# Fitting a nanobody to nitrogen regulatory protein P-II

How does a binder cover greasy side chains when charged ones lie close by? That is the problem on this face of cyanobacterial P-II, where a helix carrying lysine and glutamate adjoins partly hydrophobic strands and loops. Burying carbon is favorable, but burying a charge without a partner is costly.

Target: MQAVKRIEIVSDSVESHKIIKVLESVGVLNYTVIRNVIGKGVRGTNSGDLDMSMLENDYVIAFFLEEKTKSLVEKLKPVTKKFGGVCYISDAMAIHAVQSISS

Starting nanobody: QVQLVESVGGLVQPGDSLRLSCAASGPGASSVPMAWFRQVPGKEREFVSHIGLTGVALYADSVEGRFTISRDSAKRTVYLQMNTLAPEDTAAYYCAALKPFALIFDSAADYDSWGQGTLVTVSS

All structures and binding effects here are computed, not measured. Numbering runs sequentially along each chain, without an antibody scheme.

Initially, the binder's CDR2 loop meets the helix around target E24, while CDR3 reaches target V4, L29, N30, F63 and L65. Each design is compared with the parent sequence, the best one so far.

## T to V at position 54, L to A at position 103

Problem: After these changes, how well does the nanobody bind?

Solution: Probably less well, and it has no dependable pose. Binder T54 lies against target H17, I20 and K21 and hydrogen-bonds to E24, while binder L103 covers target V4 and F63. Valine lacks the hydroxyl and alanine has less reach, so either could be responsible.

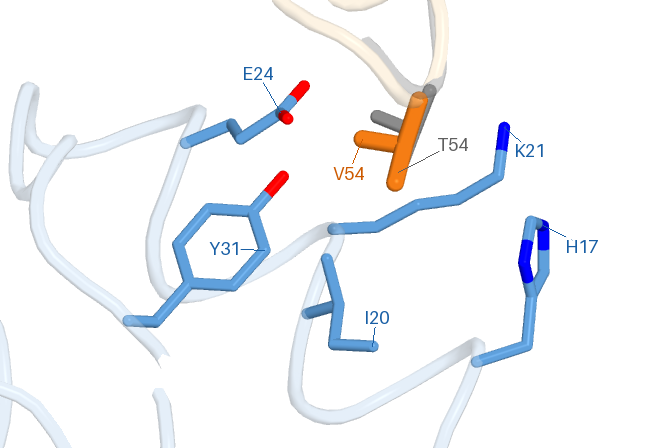
T to V at position 54 on the parent's pose near target I20, K21 and E24, with the old side chain gray, the new orange and target residues blue. Here and below, any dashes link polar atoms that lie close in one sampled model; some don't hold up in repeat predictions, and the text doesn't count them.

## V to D at position 56, L to Y at position 103

Problem: True or false: these changes affect binding very little.

Solution: False; predicted binding deteriorates, and the placement is uncertain. Binder V56 rests on target E24 and S25, where aspartate might be repelled by the glutamate. Tyrosine at 103 also brings a hydroxyl toward hydrophobic target V4 and F63.

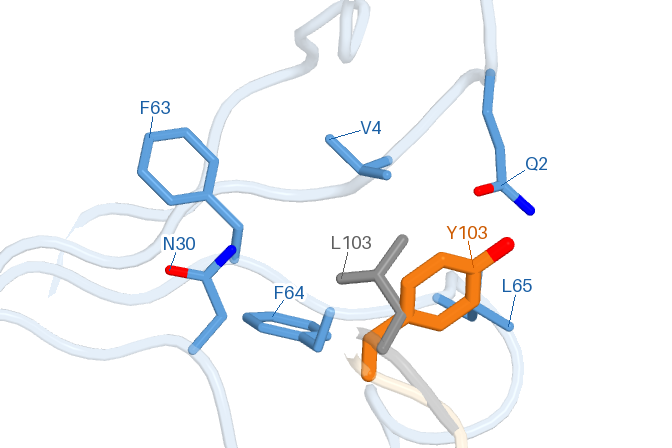
L to Y at position 103 on the parent's pose, near target V4, F63 and L65.

## T to Y at position 54, F to Y at position 105

Problem: Is this pair likely to make the binder stickier?

Solution: Yes, likely stickier, and both changes enter the parent sequence. Binder Y54 gives up threonine's additional hydrogen bond to target E24 but keeps the backbone bond and the helix packing, which a broad ring may suit. Binder Y105, in CDR3, covers target G27 and L29 as phenylalanine does. Binder V56 gains a backbone bond with target E24, while F101 loses one with target N30. Neither tyrosine earns the credit alone.

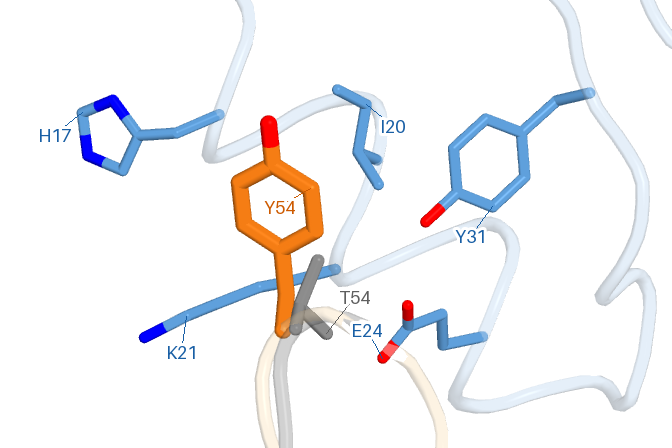
T to Y at position 54, beside target H17, I20, K21 and E24.

## L to W at position 103, D to G at position 112

Problem: Assume both are introduced. Is binding predicted to drop?

Solution: Yes, steeply, with no reliable pose. Binder L103 now touches target F63 and L65, while D112 has no steady target contact. Glycine at 112 might loosen CDR3, or tryptophan might need different neighbors; the contacts cannot tell us.

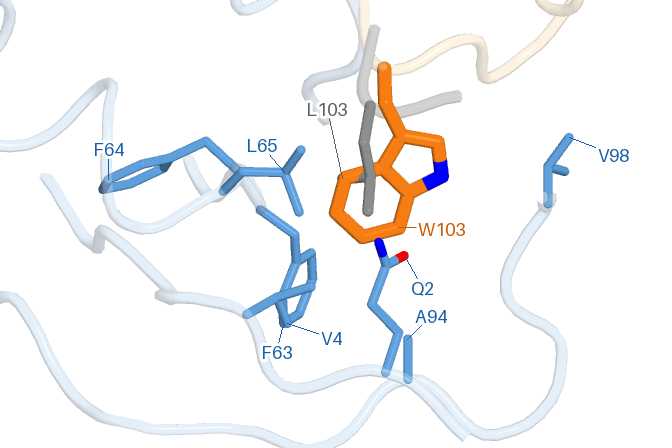
L to W at position 103, near target V4, F63, L65 and A94.

## Y to T at position 54, L to F at position 58

Problem: How well does the nanobody bind now?

Solution: Probably much less well, and its position is unresolved. Restoring threonine removes the ring from the target helix. Binder L58, also in CDR2, leans on target S25, where a rigid phenylalanine may fit poorly.

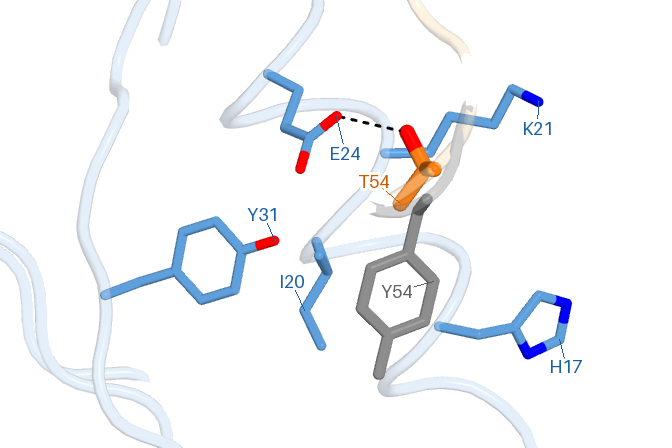
Y to T at position 54, near target H17, I20, K21 and E24.

## G to R at position 52, L to F at position 103

Problem: True or false: this pair leaves binding nearly unchanged.

Solution: False; modelled binding falls sharply, without a convincing pose. Binder G52 only grazes target E24. Arginine offers a complementary charge, but CDR2 may lack room for it. Phenylalanine's effect against target F63 and L65 cannot be separated out.

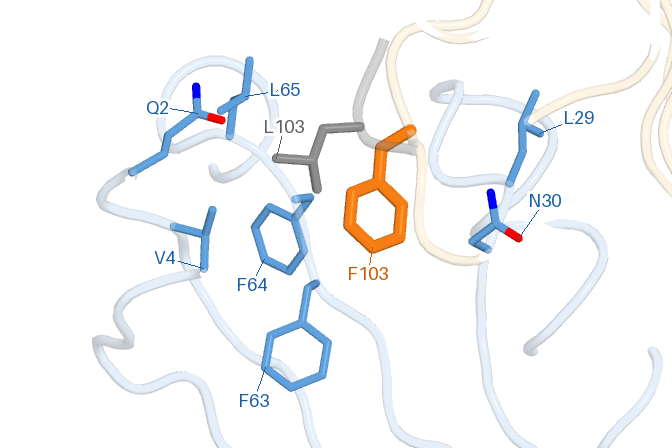
L to F at position 103 on the parent's pose, near target V4, F63 and L65.

## V to I at position 56, L to A at position 58

Problem: Are these changes likely to make the binder stickier?

Solution: No, likely far less sticky, with no settled placement. Binder V56 fits against target K21, E24 and S25, with binder L58 also on S25. Isoleucine may crowd the helix, while alanine may leave a gap.

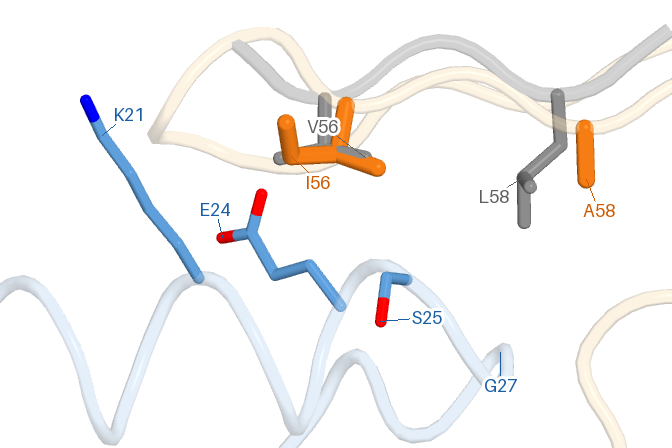
V to I at position 56 and L to A at position 58, near target K21, E24 and S25.

## P to Y at position 33, G to P at position 52

Problem: Suppose we make both changes. Is binding predicted to drop?

Solution: Yes, substantially, and no trustworthy pose emerges. Binder P33, in CDR1, brushes target L29, and G52 brushes target E24. Removing one proline and adding another alters the backbone's freedom, which could reshape both loops.

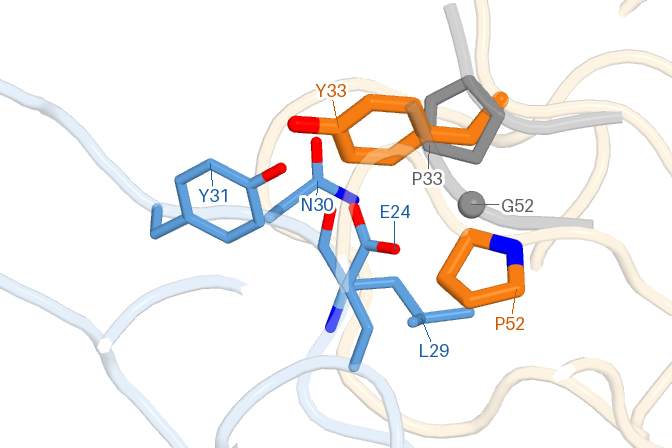
P to Y at position 33 and G to P at position 52 on the parent's pose, near target E24 and L29.

## L to R at position 53, G to A at position 55

Problem: With these CDR2 changes, how well does the nanobody bind?

Solution: Probably less well. Binder R53 keeps leucine's backbone bond with target E24 but gains no salt bridge, and A55, like glycine, hardly meets E24. Binder V56 loses its backbone bond with E24, suggesting a small shift in the loop.

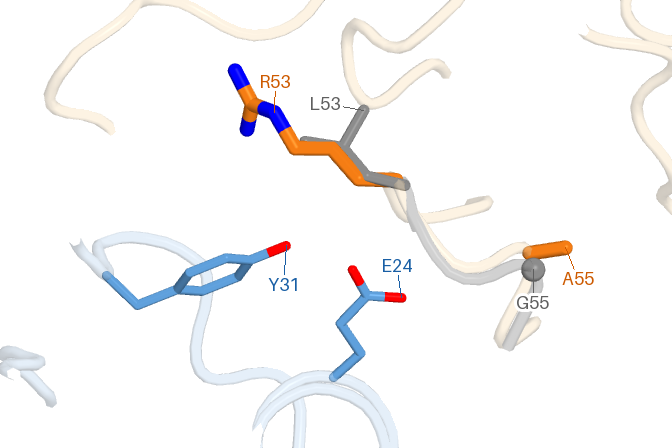
L to R at position 53 and G to A at position 55, near target E24 and Y31.

## K to T at position 99, A to D at position 102

Problem: True or false: these CDR3 changes matter little to binding.

Solution: False; predicted binding is much weaker, and the pose is in doubt. In the parent sequence, binder K99 makes a backbone bond with target N30, which binder A102 lightly touches. Branched threonine could disturb that geometry, or aspartate could bury an unpaired charge.

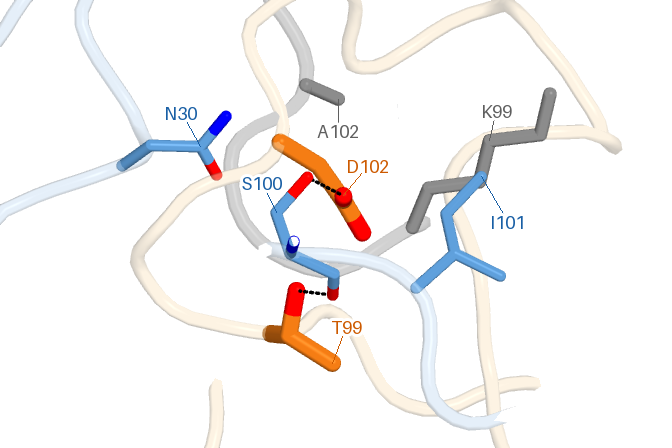
K to T at position 99 and A to D at position 102, near target N30.

## H to Y at position 50, L to G at position 53

Problem: Is this design likely to be stickier?

Solution: No, likely much less sticky, and it cannot be placed with confidence. Binder H50 sits against target L29, where a larger ring may clash. Glycine at 53 could loosen the backbone that bonds with target E24.

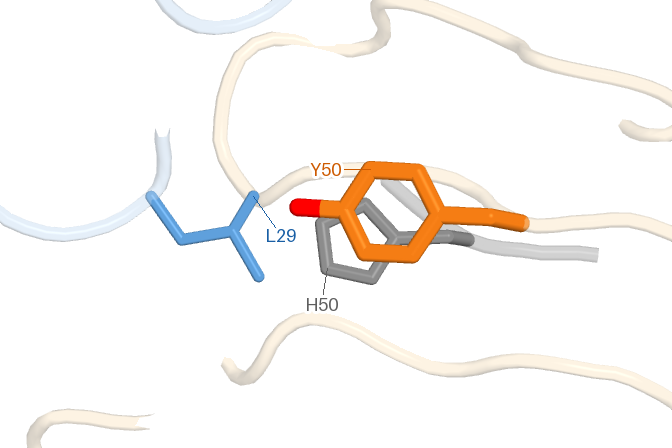
H to Y at position 50, near target L29.

## G to N at position 52, Y to M at position 54

Problem: Assume this pair is introduced. Is binding predicted to drop?

Solution: Yes, markedly, leaving the pose undetermined. Methionine replaces the flat ring on the target helix with a flexible chain. Every replacement of binder G52 has accompanied a decline, hinting that glycine matters beside target E24, though none is tested alone.

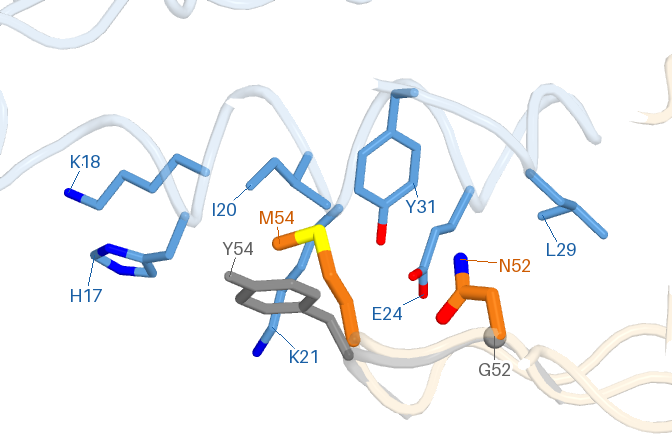
G to N at position 52 and Y to M at position 54 on the parent's pose, near target I20, K21 and E24.

## L to W at position 103, I to H at position 104

Problem: After these changes, how well does the nanobody bind?

Solution: Probably far better, and both join the parent sequence. Where leucine touches target F63 and L65, binder W103 also reaches V4, N30, F64 and A94, plausibly burying more hydrophobic surface. Binder H104 trades isoleucine's packing on target L65 for glancing contacts with L29, L65 and E67.

Recall that tryptophan fares badly alongside I104 and G112. Context therefore matters: histidine may accommodate the large ring, or losing D112 may explain the earlier decline.

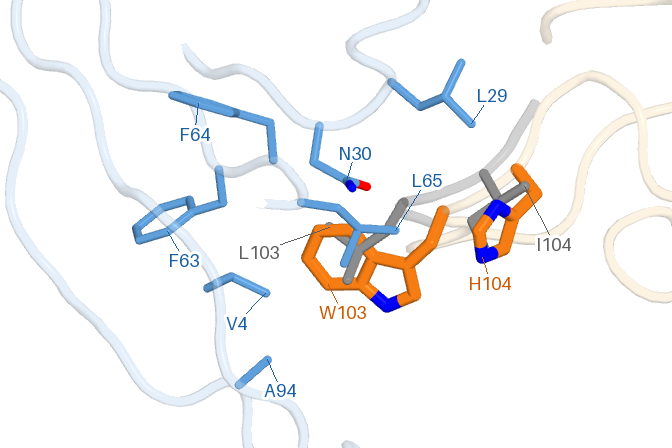
L to W at position 103 and I to H at position 104, near target V4, F63, L65 and A94.

## H to L at position 104, Y to W at position 105

Problem: True or false: these changes barely affect binding.

Solution: False; computed binding deteriorates greatly, with no clear pose. Leucine removes a polar group near target E67, and tryptophan may be too bulky where binder Y105 covers target G27 and L29.

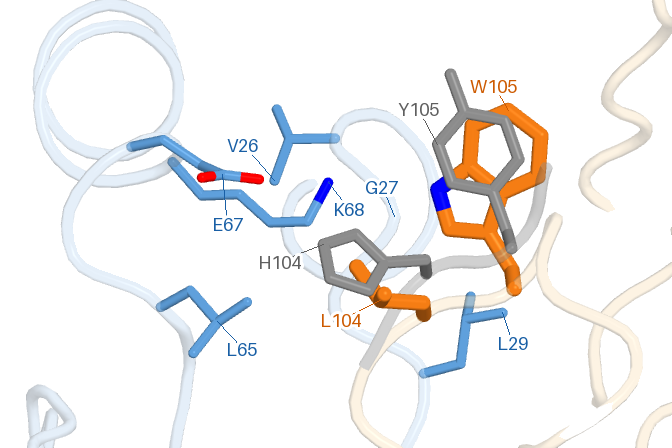
H to L at position 104 and Y to W at position 105, near target G27, L29 and E67.

## Y to L at position 54, L to S at position 58

Problem: Are these changes likely to add stickiness?

Solution: No, the binder is likely far less sticky, and its placement is unreliable. Binder Y54 now rests on target H17 and I20, and L58 on target S25. Both replacements are smaller and may cover the helix less well.

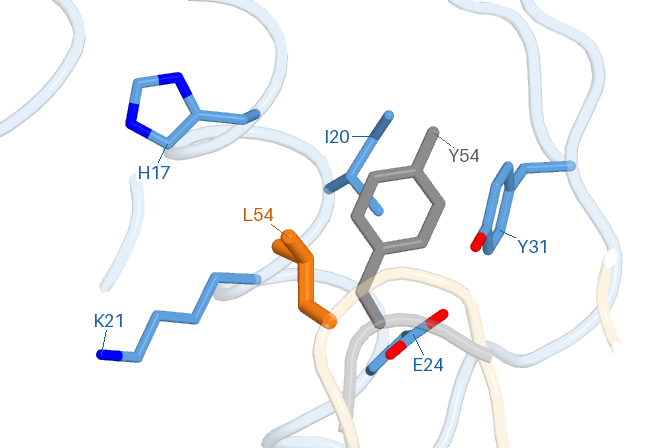
Y to L at position 54, near target H17, I20 and E24.

## F to H at position 101, W to V at position 103

Problem: Suppose both are made. Is binding predicted to drop?

Solution: Yes, heavily, and no firm pose results. Binder F101 only skims target N30, whereas W103 spans the patch around target F63. Valine's short reach is the likelier cause, though histidine may contribute.

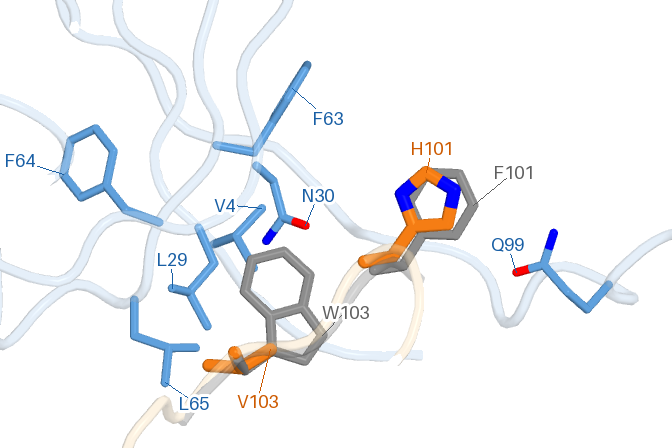
F to H at position 101 and W to V at position 103 on the parent's pose, near target N30, F63 and L65.

## What this target wants from a binder

The best design carries Y54, W103, H104 and Y105. Its predicted binding is far better than the starting nanobody's, with moderate confidence in the interface.

Final sequence: QVQLVESVGGLVQPGDSLRLSCAASGPGASSVPMAWFRQVPGKEREFVSHIGLYGVALYADSVEGRFTISRDSAKRTVYLQMNTLAPEDTAAYYCAALKPFAWHYDSAADYDSWGQGTLVTVSS

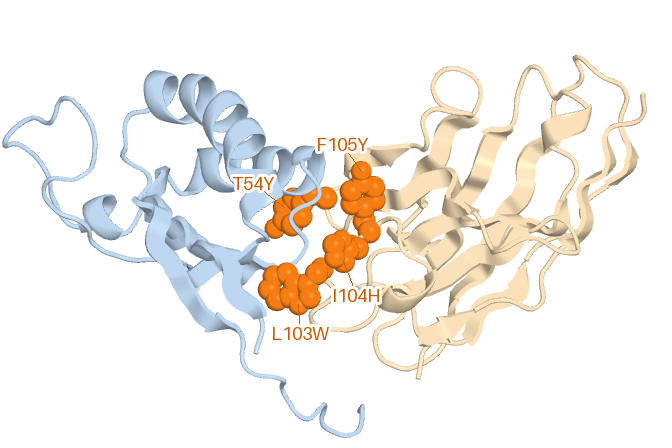
The final complex, with the target pale blue, the binder pale orange and changed side chains as orange spheres.

Along the target helix, the predictions favor an aromatic binder Y54 on H17 and I20, with aliphatic binder V56 and L58 around S25. Binder positions 53, 54 and 56 make backbone hydrogen bonds with target E24.

Across the strands and loops, they favor a broad binder W103 over target V4, F63, L65 and A94, accompanied by polar H104. Binder L98 and Y105 supply hydrophobic cover for target L29, and small A102 makes a backbone bond with target N30.

The predictions discourage replacing binder G52 or G55, adding charge at 53, 56 or 102, and shrinking 54, 58 or 103. Because every change comes with a partner, these preferences are inferences from combinations.